# Designing a nanobody against an HPt domain

The target is an HPt domain-containing protein from Nonlabens.

Target sequence: MSKNDILELEQLRESFGDDPETFVAVLEMFMQEVPMDYDDLISKMGQEDYYASGLLAHKVKSSYRMLGMEKETLLLQEIEDRAKRKENTHEIPVLFKQFQDGYEEGLKLIMRTIKHLKKKI

Starting nanobody, numbered sequentially along its chain: QVQLVESGGGLVRTGGSLRLSCAASGSISSRYILKWYRQAPGLQREWIATITSTDLPEYASSVEGRFTGSRENEETVYLYLNNLEPEDTAVYYCEVIDLDSSRRYWGQGTQVTVSS

Predicted starting complex, target first:
């Protein structure tokens, strides 16, 4: 991943129109909310509380979906489904590790995108 | 259906202050973006402030340091206008974007007039 990449904005445009101030607001809300939820998710995964982990995965998934981040959305959906149905729950830690592997780079991508958009408003 | 009403406008002398409010009648989701705009006669509508449901404000450079947005409750947001100048004379509007539905709502505006 290039450190100069920004987020593809197509999902945001489809939802909100071509509105950079709104895109900045959405991305900044992500940065305010998701790291707190991620820390909670780490805690619940460490406790092997997969019911609570599934609820947090659902919440965090909605934030990634709004940004059009499909890989992260799919991983969180897979966690949520297994937790909700209580099926193949041994796979939940593996899926979470895959999500964690990209998490920090995802945050950097979002921060670069905020900086890029603020230059244009 | 959501309706927005701006209030608190009026006539004020240069250097004065006003508090505008944007009040919602109806249900807005817990995740929203509220934006303040102003429009002076003959000019384009100008974005001046954004306040989110998580109370993270942003301001246009033209008003930063003088205007402050804050959320009062789930239904009311304020915009404090300080150190007003004649160039701040405009109709002030609020817009709410409901992030769950992607719907946008506008108010009718409130007039701010700054005399020298």
């Amino acid at each position: 991943m290039s450190k100069n990449d920004i987020l593809e904005l197509e999902q945001l445009r489809e939802s909100f129109g071509d509105d950079p101030e709104t895109f900045v607001a959405v991305l900044e809300m992500f940065m305010q909310e998701v790291p707190m939820d991620y820390d909670d998710l780490i805690s619940k995964m460490g406790q092997e509380d997969y019911y609570a982990s599934g609820l947090l995965a659902h919440k965090v998934k909605s934030s990634y979906r709004m940004l059009g981040m499909e890989k992260e959305t799919l991983l969180l959906q897979e966690i949520e489904d297994r937790a909700k149905r209580k099926e193949n729950t041994h796979e939940i830690p593996v899926l979470f590790k895959q999500f964690q592997d990209g998490y920090e780079e995802g945050l950097k991508l979002i921060m670069r995108t905020i900086k890029h958009l603020k230059k244009k408003i | 259906q959501v309706q927005l009403v701006e209030s608190g406008g009026g006539l004020v002398r240069t250097g004065g202050s006003l508090r505008l409010s944007c009040a919602a009648s109806g249900s807005i989701s817990s995740r929203y973006i509220l934006k303040w705009y102003r429009q002076a006669p003959g000019l384009q509508r100008e974005w001046i402030a954004t306040i989110t449901s998580t109370d993270l404000p942003e301001y246009a450079s033209s008003v930063e340091g003088r205007f402050t947005g804050s959320r009062e409750n789930e239904e009311t947001v304020y915009l404090y206008l300080n150190n007003l100048e004649p160039e701040d004379t405009a109709v002030y509007y609020c817009e709410v974007i409901d992030l769950d539905s992607s719907r946008r709502y506008w108010g009718q505006g409130t007039q701010v007039t700054v005399s020298s």

All structures and outcomes here are computed predictions, and none has been checked by experiment.

## L56K

What happens when CDR2 position 56 gains a positive charge? Predicted binding is essentially unchanged, and the starting design stays. Leucine packs against the target's E28, whereas lysine only grazes target Q32 and forms no salt bridge. The binder's T54 picks up packing on target M29, which may offset the loss.

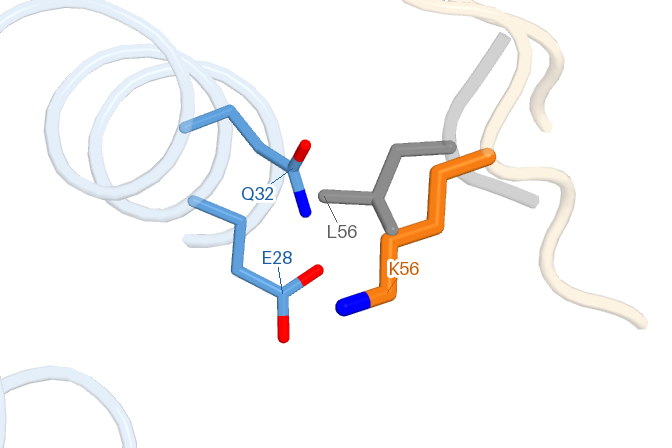
L56K beside target E28 and Q32, with the old side chain gray, the new one orange and the target's residues blue. Only one of the repeated predictions is pictured each time, with dashes for its possible hydrogen bonds; only those that persist from model to model count as bonds in the text.

## T54V + L99K

How do valine in CDR2 and lysine in CDR3 fare? The pair is expected to hurt badly, and no reliable complex emerges. Valine lacks the hydroxyl of T54, which hydrogen-bonds to target Q32. Lysine puts a charge where L99 meets the target's nonpolar F16 and M29. Either could be responsible.

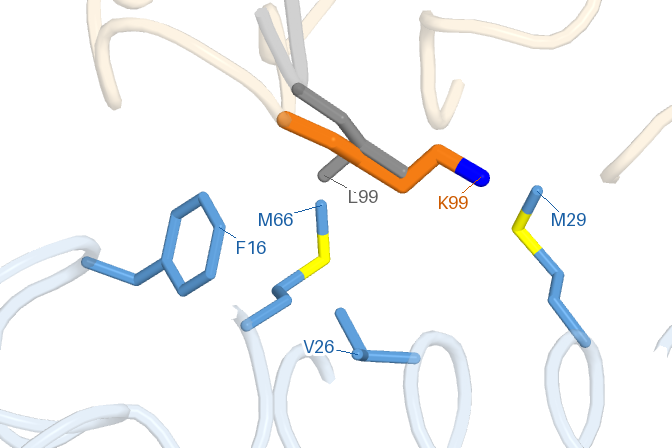
L99K overlaid on the earlier pose, with target F16, V26, M29 and M66.

## R31K + I33L

What about two conservative swaps in CDR1? They are predicted to be very damaging, leaving the binding mode uncertain. R31 only skims target E33, S62, S63 and M66, while I33 rests on target T22 and A25. That closer fit makes leucine's different branching the likelier cause, though neither mutation is tested alone.

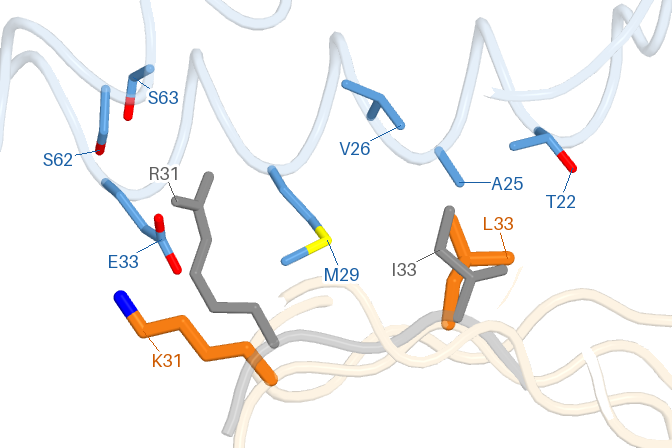
R31K and I33L overlaid on the earlier pose, near target T22, A25, M29 and E33.

## I97Y

Does an aromatic ring suit CDR3 position 97? The variant is far inferior by the score and cannot be placed with confidence. I97 lies against target F16 and T22, where tyrosine's bulk and polar tip probably do not fit.

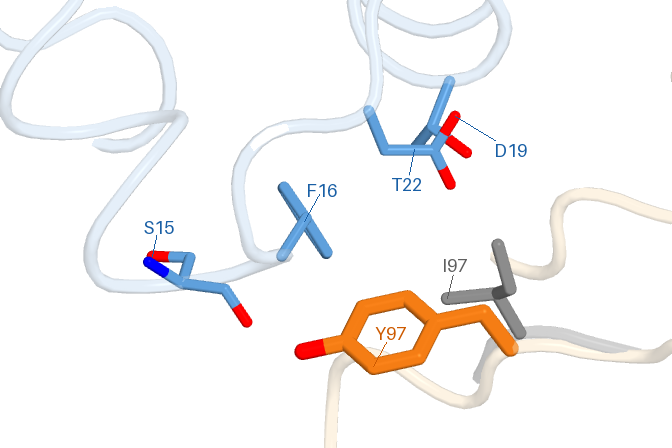
I97Y overlaid on the earlier pose, with target S15, F16, D19 and T22.

## R31S + S102R

What if CDR1 loses an arginine and CDR3 gains one? Predicted binding is improved, and this becomes the best design so far. S31 trades arginine's glancing contacts for a light touch on target M29. Like the serine before it, R102 packs on target F16, but its hydrogen bond to target S15 is no longer to the backbone. The binder's E58 also gains packing on target K118. Arginine's reach may help, but the credit belongs to the pair.

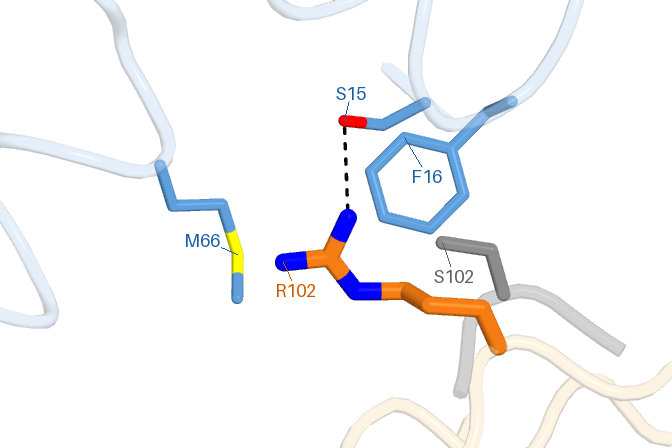
S102R with target S15, F16 and M66.

## K35I + L99Y

How does the design respond to isoleucine in CDR1 and tyrosine in CDR3? Predicted binding is sharply reduced, with no dependable pose. Isoleucine cannot reproduce K35's salt bridge to target D19 or its hydrogen bond to target T22. Tyrosine may also crowd target F16 and M29, where L99 sits.

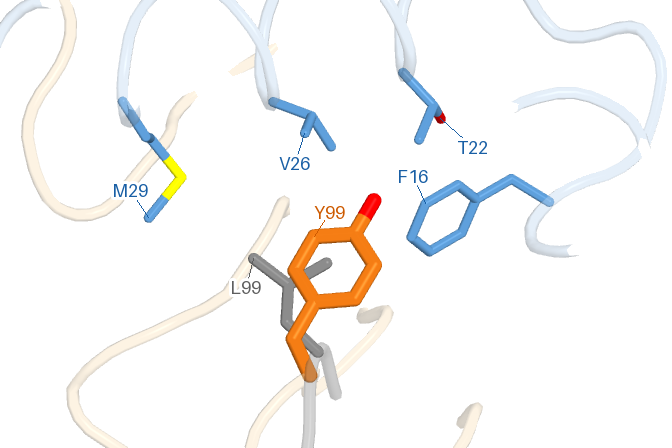
L99Y overlaid on the earlier pose, with target F16, T22, V26 and M29.

## S53N + L56S

What do two small polar residues do for CDR2? They are expected to hurt, and are dropped. N53 merely brushes target M29 and Q32, adding little to serine's faint contact. L56, which now packs on target E28, M29 and Q32, gives way to a serine that scarcely reaches E28. The binder's T54 loses its hydrogen bond to Q32, and its E58 stops packing on target K118. New packing by binder T54 and R102 apparently does not compensate.

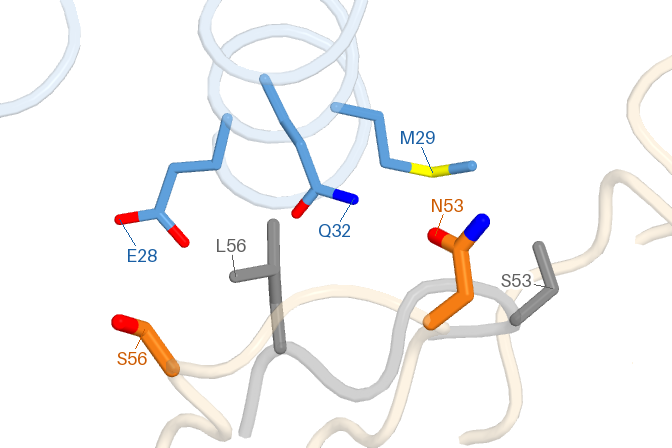
S53N and L56S with target E28, M29 and Q32.

## R102W

Is tryptophan a match for CDR3 position 102? It is predicted to be highly damaging, and the complex becomes uncertain. Serine and arginine both combine a hydrogen bond to target S15 with packing on target F16. A broad, rigid ring may be unable to do both.

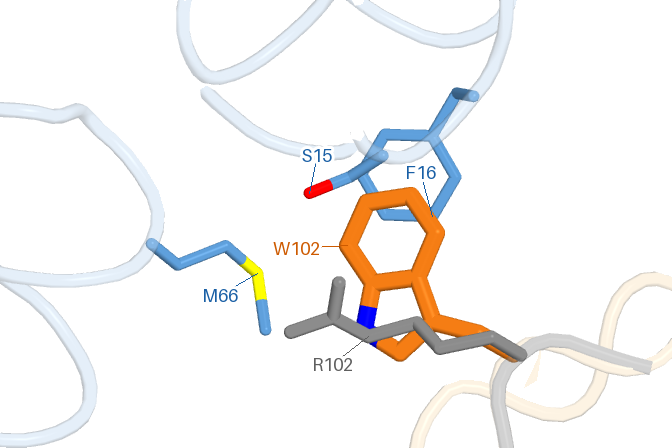
R102W overlaid on the earlier pose, with target S15, F16 and M66.

## S31M + L56I

What comes of methionine in CDR1 and isoleucine in CDR2? The pair is superior by the score and becomes the best design so far. M31 packs on target M29, which serine hardly reached, a natural pairing of flexible nonpolar chains. I56 keeps leucine's contacts with target E28, M29 and Q32, while the binder's T52 gains packing on target A25. Together they appear to cover this helix more closely.

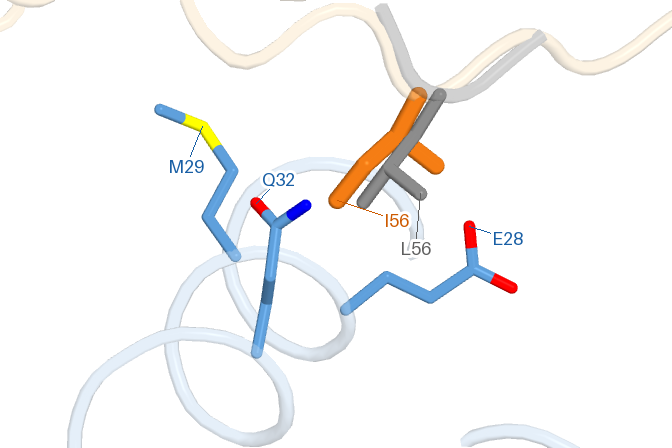
L56I with target E28, M29 and Q32.

## I56Y + I97F

How do rings fare at positions 56 and 97? They are expected to hurt greatly, and yield no credible pose. Tyrosine replaces a compact residue lying on target E28, M29 and Q32. Phenylalanine must fit beside target F16 and T22. Given I97Y, bulk at 97 is a plausible cause, so the effect of Y56 remains unknown.

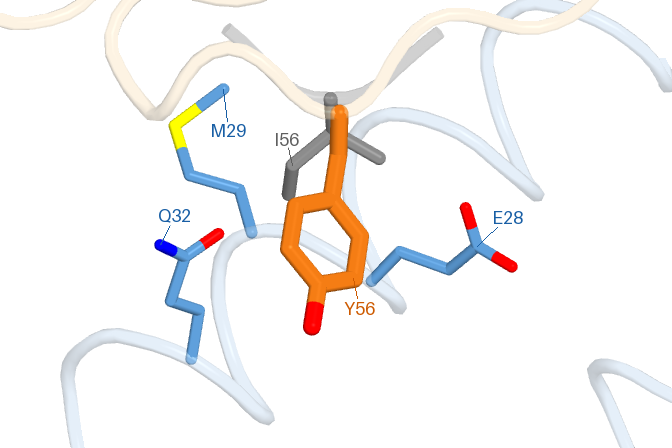
I56Y with target E28, M29 and Q32.

## K35R + I97V

What if position 35 keeps its charge and position 97 shrinks? The variant is far inferior by the score, with no trustworthy placement. Arginine's wider head may miss lysine's bonds to target D19 and T22, and valine may leave a gap against target F16 and T22. The two effects cannot be separated.

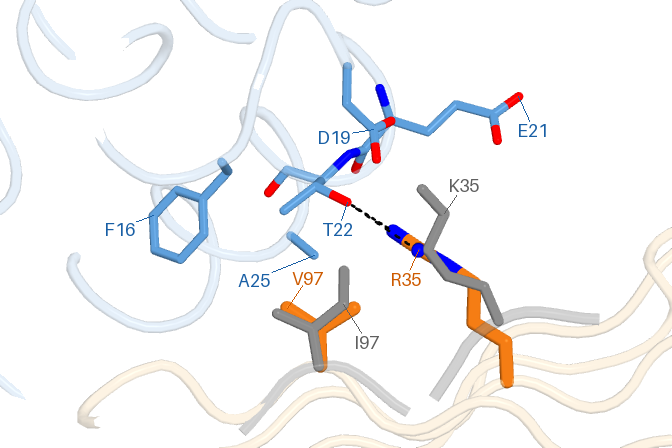
K35R and I97V with target F16, D19, E21, T22 and A25.

## I56L

What does restoring leucine in CDR2 do? Predicted binding is greatly reduced, so isoleucine stays. Leucine still packs on target E28, M29 and Q32, but the binder's T52 loses its packing on target A25, and its T54 loses a backbone hydrogen bond to Q32. Isoleucine's branch near the backbone may position these neighbors, at least with M31 present. The contacts only partly explain so large a drop, since leucine served in earlier designs.

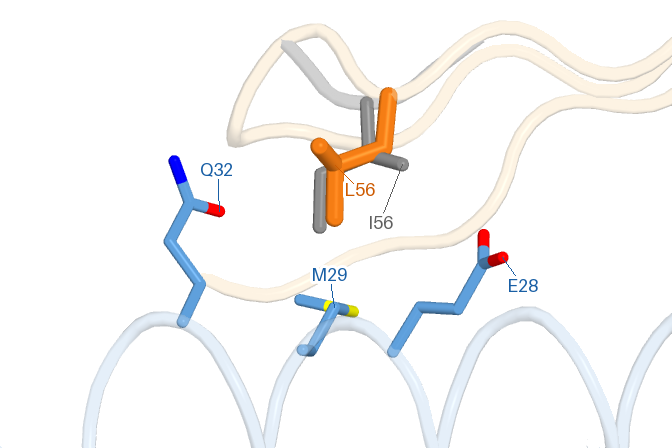
I56L with target E28, M29 and Q32.

## M31L + L99F

How do other nonpolar shapes fare around the target's M29? This pair is predicted to be severely damaging, and the pose is left in doubt. Both M31 and L99 pack on M29, and L99 also meets target F16. Leucine is less pliable than methionine, and phenylalanine is bulkier than leucine, so either may spoil the fit.

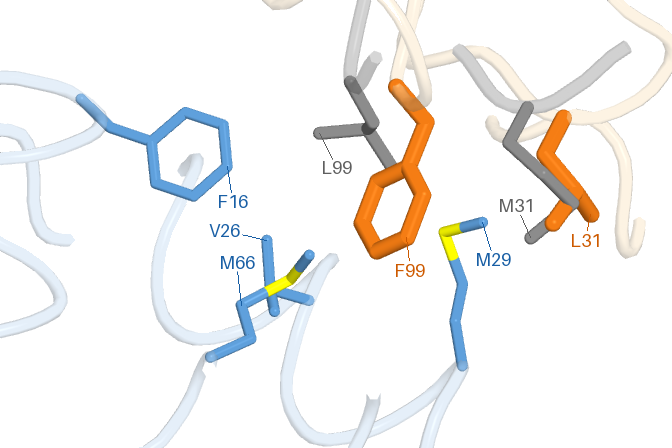
M31L and L99F with target F16, V26, M29 and M66.

## E58P

What does proline do at CDR2 position 58? It is expected to hurt substantially, giving no convincing complex. E58 forms a salt bridge with target K118 but sits near the like-charged target E28. Proline removes the repulsion, yet offers neither residue a polar partner and may distort the backbone.

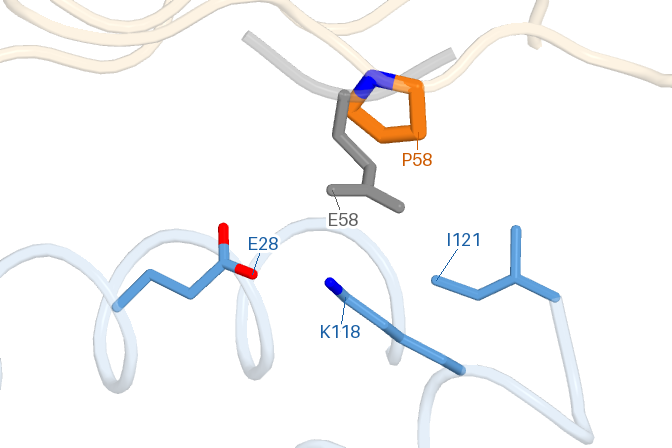
E58P with target E28, K118 and I121.

## E58N

And asparagine at the same position? It is predicted to be strongly advantageous, and becomes the best design so far. In place of glutamate's salt bridge and repulsion, N58 hydrogen-bonds to both target E28 and K118. The binder's K35 also gains a salt bridge to target E21. A neutral amide both donates and accepts hydrogen bonds, which probably suits a site between opposite charges.

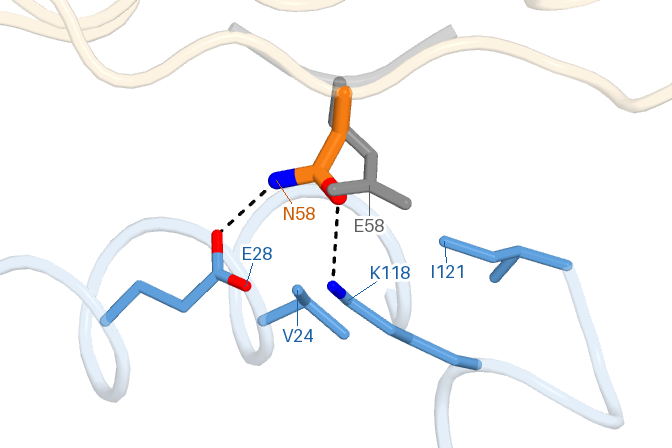
E58N with target V24, E28, K118 and I121.

## I33F + T54Y

What follows from aromatics at 33 in CDR1 and 54 in CDR2? Predicted binding is much reduced, and no pose is reliable. I33 rests on target A25, perhaps too closely to admit a ring. Tyrosine holds its hydroxyl much farther out than threonine does, which could disrupt hydrogen bonding to target Q32.

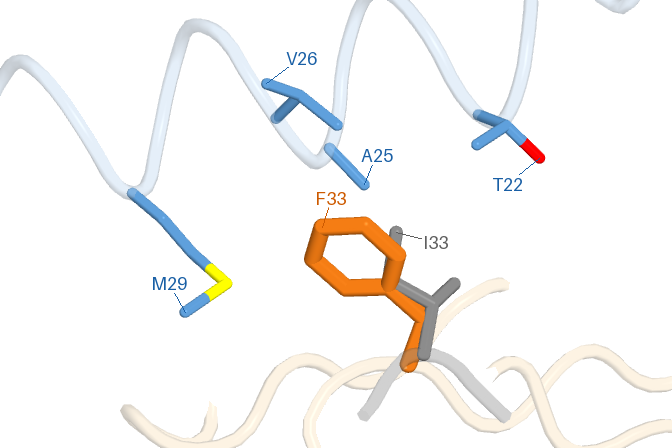
I33F with target T22, A25, V26 and M29.

## What this target wants

The best design overall carries R31M + L56I + E58N + S102R. It is far superior to the start by the score, and its interface is predicted with confidence.

Final sequence: QVQLVESGGGLVRTGGSLRLSCAASGSISSMYILKWYRQAPGLQREWIATITSTDIPNYASSVEGRFTGSRENEETVYLYLNNLEPEDTAVYYCEVIDLDSRRRYWGQGTQVTVSS

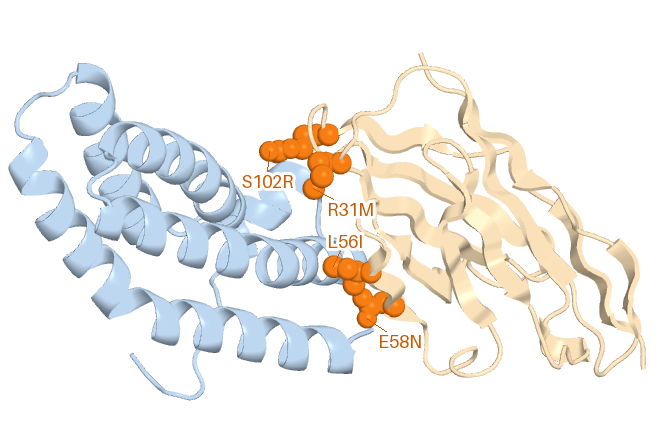
The final complex, with the target pale blue, the binder pale orange and side chains that differ from the start as orange spheres.

The predictions favor nonaromatic, nonpolar side chains on the target's helical surface: binder I97 and L99 against F16, M31 against M29, I33 against A25, and I56 along E28, M29 and Q32. The binder's W47, never varied, packs on target E21 and I121.

Around these they favor well-matched polar groups. Binder K35 and R104 pair with target D19, and K35 also reaches E21 and T22. Binder T54 hydrogen-bonds to target Q32, and R102 to target S15. The clearest gain comes from a neutral amide at 58, between target E28 and K118.

They disfavor rings at 97 and 102, proline or negative charge at 58, and leucine at 56 alongside M31. Changes at 33, 35, 54 and 99 also look risky, even conservative ones, although these were tested only in pairs.